# Minibinder designs against a Devosiaceae response regulator

Target, a response regulator from Devosiaceae (possibly one domain of it): MTKPNIFEGRRILVIEDDYWIMMDMINELQERGAEIVGPFPTVQKAVEMLEEGPDPDGAILDINVQGLRSYAVADVLKEKKIPFLFATGYDKSEVPAAYEDVPVFQKPVTATQIASVLIGG

Starting binder: MSAMEVKLREFMRRFRREMEEAKREGVSEEELRERVREQYKYSVAFFGEEYREEIERFMREVL

Here is the predicted structure of the unmutated complex.
């Protein structure tokens, strides 16, 4: 069970191109204390935010955003050592070897799953 | 119709239905305004500034 304020004081970047999936995720995170960075429906806007700062404490990345793979965002997050996870609509998505160490969860992603990646460190 | 326009129409359809239901259930006017304020913020951020005026008109309609 996830603590009620487990994300208190955390800034969490969300990249999701389905409005209502995004809102469900935002609501769950905010109920547990998170501040939301974005949300961003495109890879480009997310990269721009990361380049200009301030850095989020963690991120949740849809693997595919409007037909584009979110790996450019993942590269920036890995360089900055910001913890993150991939969310996918299909549980058999192939992830390049460069991201084998990144957790992948099938949507909808639960607060417990998010906390295991973003807080457990 | 673009993919983003399709998603915007789906958003509008669902939010209108939710507001109508909230009004029928007696949700306070203050809470209705807060829901509109929240969804206005997130929908403009999500769909883009080019849709701001359309979203704003819609929010006035459903409130």
């Amino acid at each position: 069970m996830t603590k009620p304020n487990i994300f208190e004081g955390r800034r969490i970047l969300v990249i999701e191109d389905d409005y209502w999936i995004m809102m469900d995720m935002i609501n769950e995170l905010q109920e547990r204390g998170a501040e939301i960075v974005g949300p961003f429906p495109t890879v480009q806007k997310a990269v721009e935010m990361l380049e200009e700062g301030p850095d989020p404490d963690g991120a949740i990345l849809d693997i595919n955003v409007q037909g584009l793979r979110s790996y450019a965002v993942a590269d920036v997050l890995k360089e900055k050592k910001i913890p993150f996870l991939f969310a996918t609509g299909y549980d058999k998505s192939e992830v390049p070897a460069a991201y084998e160490d990144v957790p992948v969860f099938q949507k909808p992603v639960t607060a417990t799953q998010i906390a295991s990646v973003l807080i457990g460190g | 119709m673009s993919a983003m326009e399709v998603k915007l129409r789906e958003f509008m359809r669902r939010f209108r239905r939710e507001m109508e239901e909230a009004k029928r259930e007696g949700v306070s006017e203050e809470e209705l305004r807060e829901r509109v304020r929240e969804q206005y913020k997130y929908s403009v951020a999500f769909f883009g500034e080019e849709y701001r005026e359309e979203i704003e008109r819609f929010m006035r309609e459903v409130l």

All structures and binding outcomes here were computed, and none was measured.

Design 1. With the swap E38K in the binder's second helix, the modelled interface improved. The glutamate had only grazed target N27 and Q30, whereas the lysine hydrogen-bonded to both and lay against target M23. Its long chain and amino tip probably suited a methionine flanked by amides. This design became the baseline.

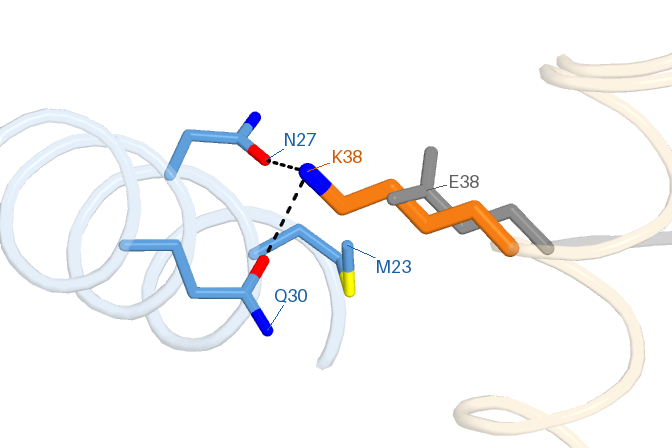
E38K beside target M23, N27 and Q30, with the old side chain in gray, the new one in orange and target residues in blue. Only one of the repeated predictions is pictured each time, with dashes for its possible hydrogen bonds; the text goes by what most predictions agree on, which may be fewer bonds.

Design 2. Y42D and S43D, both in helix 2, made a far poorer predicted binder and were dropped. Binder Y42 had covered target M23, I26 and P39 and hydrogen-bonded to Q30, while binder S43 sat against target Y19. The variant could not be placed reliably. Burying charges on this largely nonpolar surface was probably costly, though neither swap was tested alone.

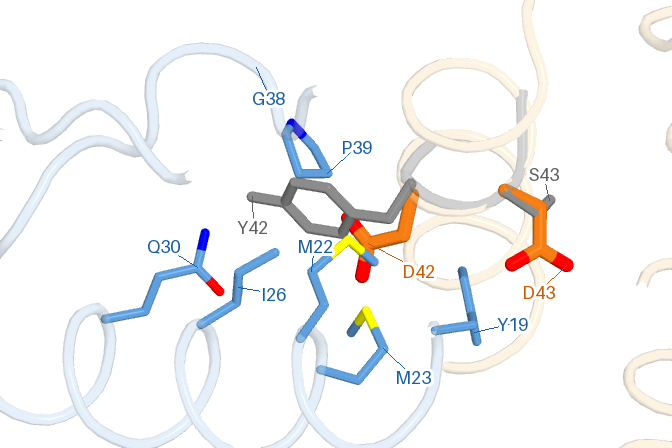
Y42D and S43D laid onto the baseline pose, near target Y19, M23, I26, Q30 and P39.

Design 3. The modelled interface deteriorated under R14H and K38Q, so the baseline stood. In helix 1, histidine touched target W20 as the arginine had. Glutamine at binder position 38 kept the contacts with target M23 and N27 but lost the hydrogen bond to Q30. That loss may have mattered, but its effect could not be separated from the change at 14.

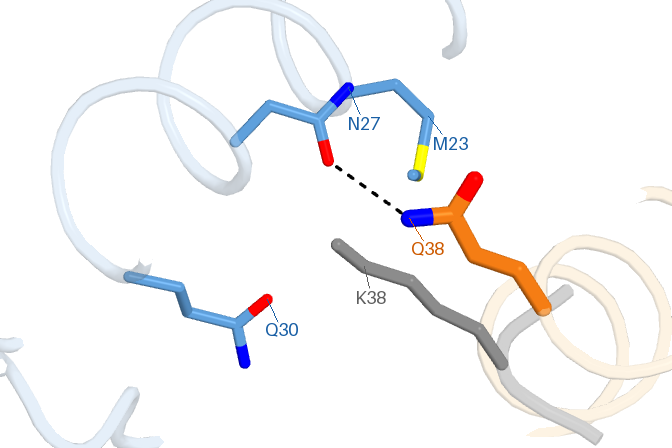
K38Q with target M23, N27 and Q30.

Design 4. Pairing R14T with F46M gave a much poorer predicted binder, which was set aside. Binder R14 had rested on target W20, and binder F46, in helix 2, had nestled among target D17, D18, Y19, M22 and P41. No dependable pose emerged. A flexible methionine may have filled that site less well than a flat ring, and the short threonine may have added to the loss.

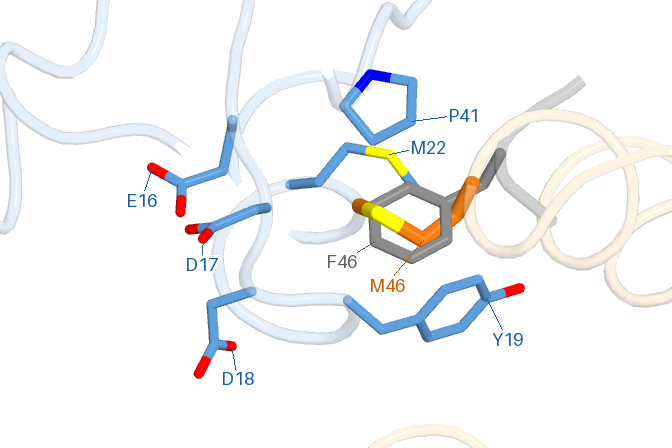
F46M among target D17, D18, Y19, M22 and P41.

Design 5. Q39L and Y42S together caused the modelled interface to deteriorate sharply, and neither was kept. Binder Q39, in helix 2, had touched and hydrogen-bonded to target Y19. Leucine could not make that bond, and serine was too small to replace the tyrosine ring over target M23, I26 and P39. Either change could explain why the binder's placement became uncertain.

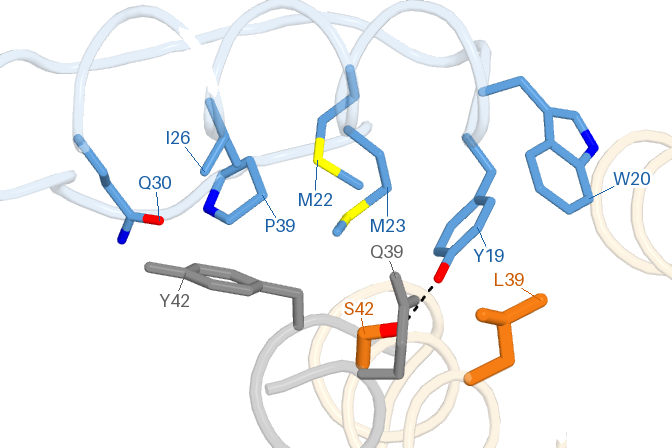
Q39L and Y42S near target Y19, M23, I26, Q30 and P39.

Design 6. F11L alone produced a far poorer predicted binder and was discarded. From helix 1, the phenylalanine had leaned on the rings of target Y19 and W20. With leucine there was no trustworthy pose, suggesting that hydrophobicity was insufficient here without the size or flat face of a ring.

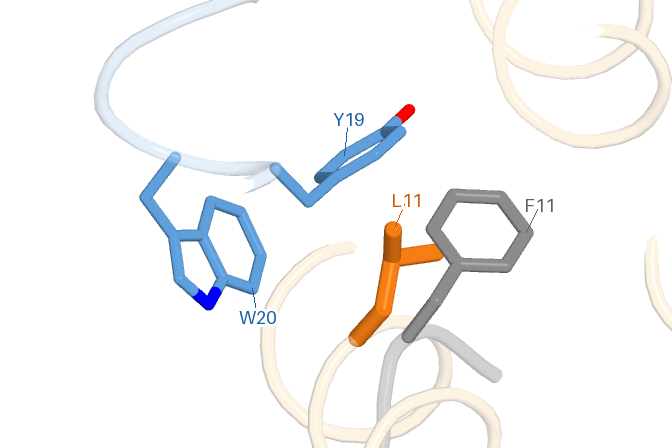
F11L beside target Y19 and W20.

Design 7. The swap E18L left the modelled interface about the same. The glutamate in binder helix 1 had just brushed target W20, and leucine made fuller contact. Although a nonpolar side chain generally suits a tryptophan neighbour, the added contact brought no clear gain, and the baseline kept E18.

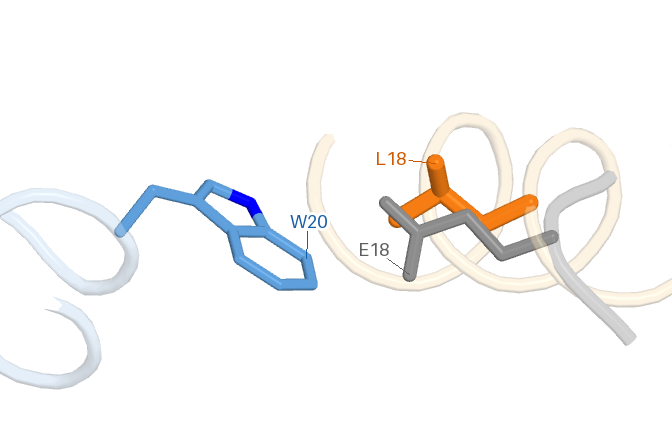
E18L next to target W20.

Design 8. With K38I and F46Q, the design was a much poorer predicted binder and went no further. No reliable pose was found. Isoleucine could not reproduce the lysine's hydrogen bonds to target N27 and Q30, and glutamine put a polar amide where a ring had met target Y19 and M22. Both were plausible causes.

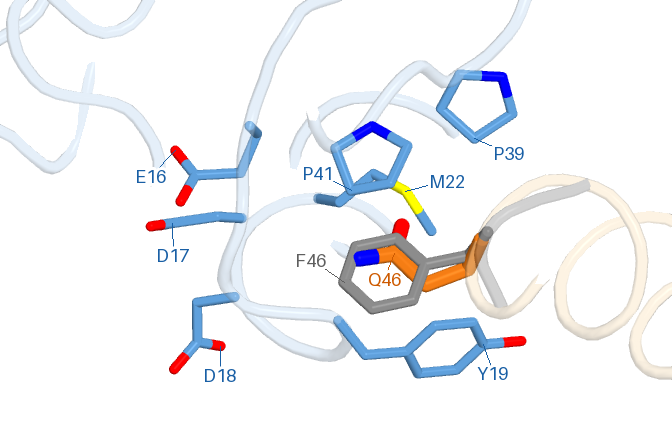
F46Q laid onto the baseline pose, near target D17, D18, Y19, M22 and P41.

Design 9. A3R made little difference to the modelled interface and was not adopted. The alanine, near the start of helix 1, had no consistent contact with the target, and arginine only skimmed target Q66. The position seemed too peripheral for extra length and charge to matter.

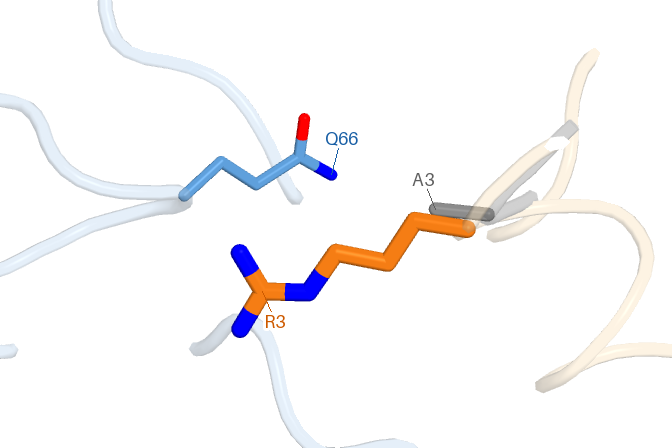
A3R near target Q66.

Design 10. Combining E10A and Q39H gave a better predicted binder, and both swaps entered the baseline. Binder position 10, in helix 1, had no lasting target contact before or after. Histidine at 39 preserved the hydrogen bond and packing with target Y19 and also reached W20 and M23. A ring able to hydrogen-bond plausibly suited this aromatic patch, but E10A might also have contributed, for example by stabilizing the helix.

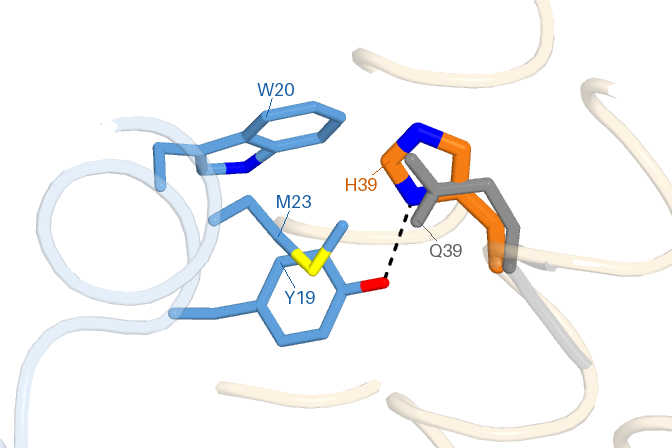
Q39H against target Y19, W20 and M23.

Design 11. After R14S the modelled interface deteriorated, and the arginine was retained. Serine still touched target W20, so the contacts alone did not explain the result. Arginine's long chain and positive tip may have covered the indole ring better, a reading consistent with the histidine and threonine in designs 3 and 4.

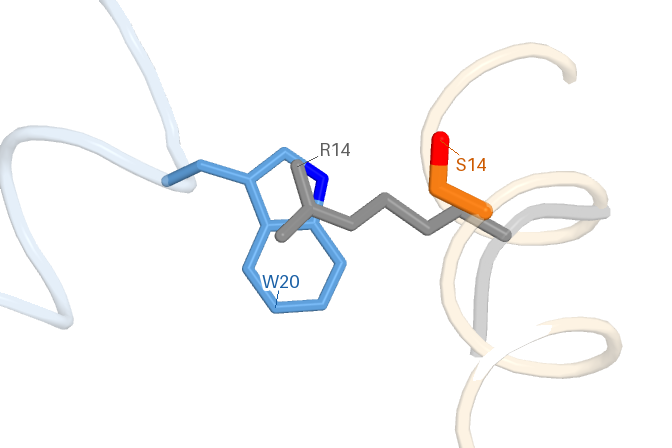
R14S beside target W20.

Design 12. A45N, in helix 2, yielded a poorer predicted binder and was rejected. Alanine had sat against target P39, whereas asparagine only grazed target G38, P39, P41 and K45. Binder K7 also lost its hydrogen bond to the backbone of target D17. The larger, polar side chain may have nudged the binder away from its fit on this loop.

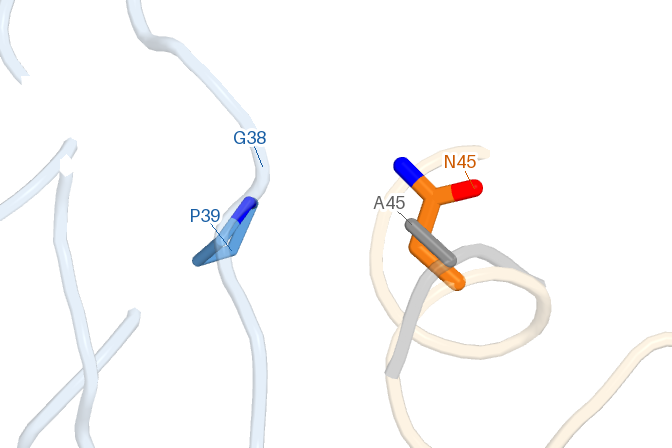
A45N near target G38 and P39.

Design 13. The modelled interface deteriorated with F11Y, leaving the baseline in place. Tyrosine met target Y19 and W20 just as phenylalanine had, but the bond from binder K7 to the target D17 backbone disappeared. The added hydroxyl may have shifted helix 1. The loss was milder than that from leucine on the earlier baseline, consistent with a need for a ring.

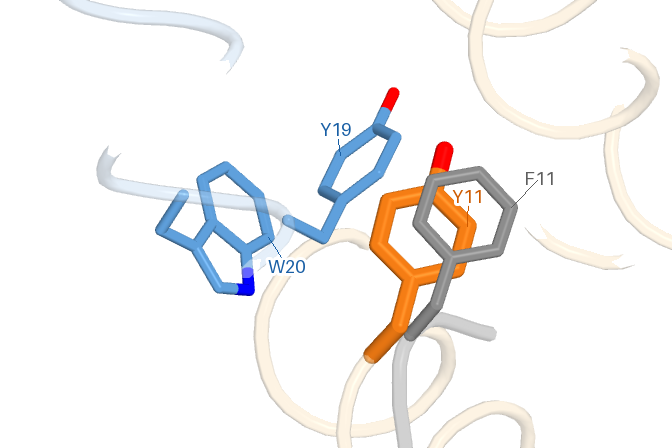
F11Y with target Y19 and W20.

Design 14. F46W resulted in a poorer predicted binder and was not carried forward. Tryptophan kept the contacts with target D17, D18, Y19 and M22, reached P41 and hydrogen-bonded to the backbone of E16. However, binder F47 lost contact with target Y19. The bulkier ring may have displaced its neighbour at a cost greater than the new contacts repaid.

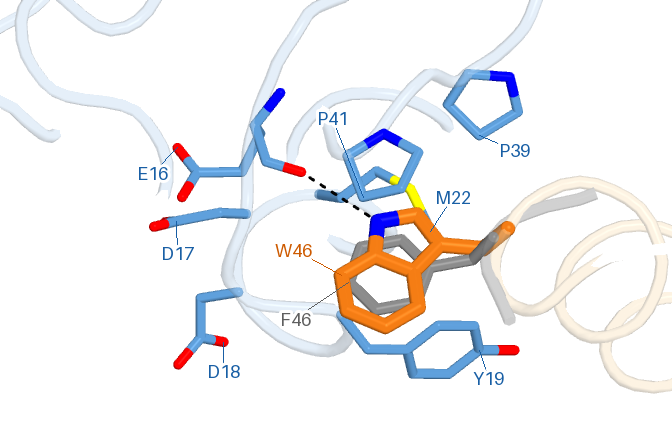
F46W among target E16, D17, D18, Y19, M22 and P41.

Design 15. With F58L, the modelled interface improved, and this design became the baseline. Neither residue at this position in binder helix 3 made regular contact with the target, so the contacts offered no explanation. Leucine may have altered how the binder's own helices fitted together.

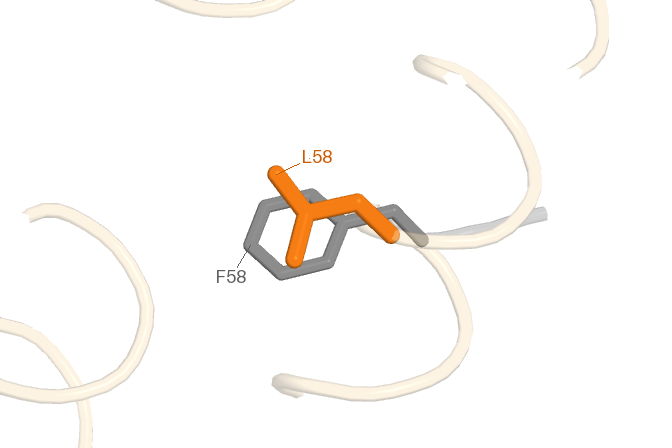
F58L, with no target residue close enough to be drawn.

Design 16. A45R made a poorer predicted binder, so the alanine stayed. Arginine maintained contact with target P39 and added a hydrogen bond to the backbone of G38, while binder F46 moved from target P39 to P41. As with asparagine, a larger polar residue here seemed to disturb contacts elsewhere.

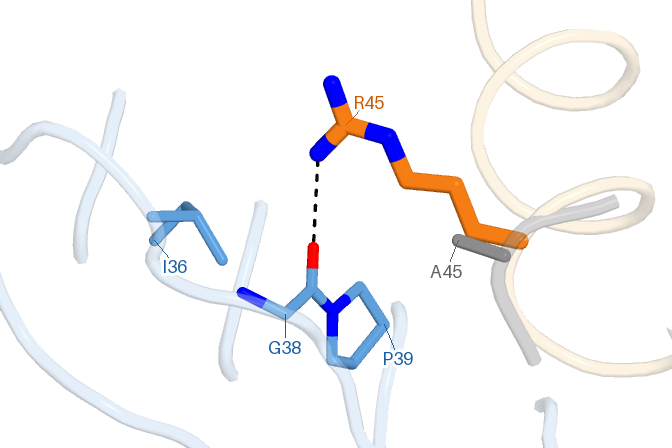
A45R near target I36, G38 and P39.

Design 17. Under F15D the modelled interface deteriorated severely, and the swap was dropped. The phenylalanine in helix 1 had lain against target W20, and the aspartate variant had no credible pose. A short, charged side chain probably made a poor partner for the tryptophan and may also have unsettled the binder's fold.

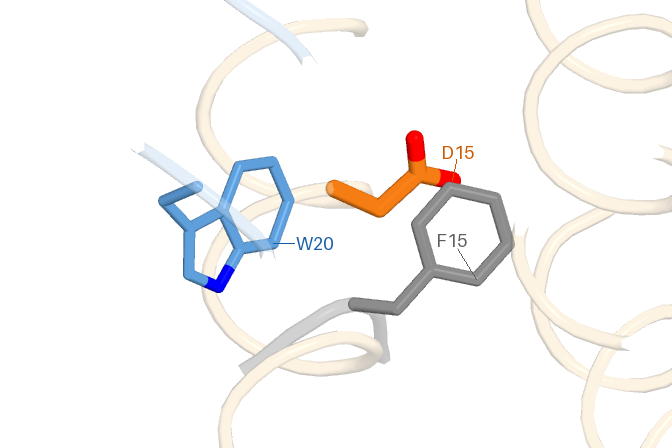
F15D beside target W20.

The best design overall was design 15, which carried E10A, E38K, Q39H and F58L. It was a far better predicted binder than the starting design, and its interface was modelled with confidence.

Final binder: MSAMEVKLRAFMRRFRREMEEAKREGVSEEELRERVRKHYKYSVAFFGEEYREEIERLMREVL

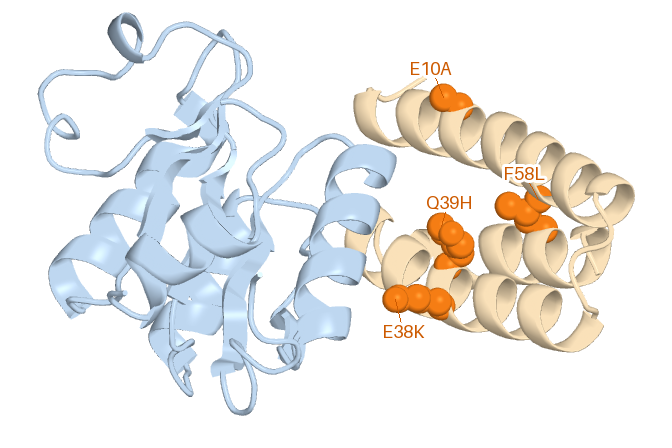
The final complex, with the target in pale blue, the binder in pale orange and side chains that differ from the start as orange spheres.

Against this target, the predictions favored a binder that enclosed the helix bearing target Y19, W20 and M23. On binder helix 1, they favored phenylalanine at 11 against Y19 and W20, with a long arginine at 14 and phenylalanine at 15 on W20. Binder K7 bonded to the target D17 backbone, a contact lost in some of the poorer predicted binders.

On binder helix 2, the predictions favored lysine at 38 for target N27 and Q30, and a small alanine at 45 against target P39. Phenylalanine at 46 fitted between the target's D17 loop and M22, while binder S43 and F47 flanked target Y19. Histidine at 39 and tyrosine at 42 each offered both a ring and a hydrogen bond, although the evidence for them came from paired swaps. Away from the interface, leucine was favored at binder position 58.

The changes to avoid, by these predictions, were replacing the interface rings with small or charged residues, shortening binder R14, and enlarging binder positions 11, 45 or 46. Extra contact at positions 3 and 18 brought no clear benefit, and new hydrogen bonds to the target backbone did not pay off when neighbouring contacts shifted.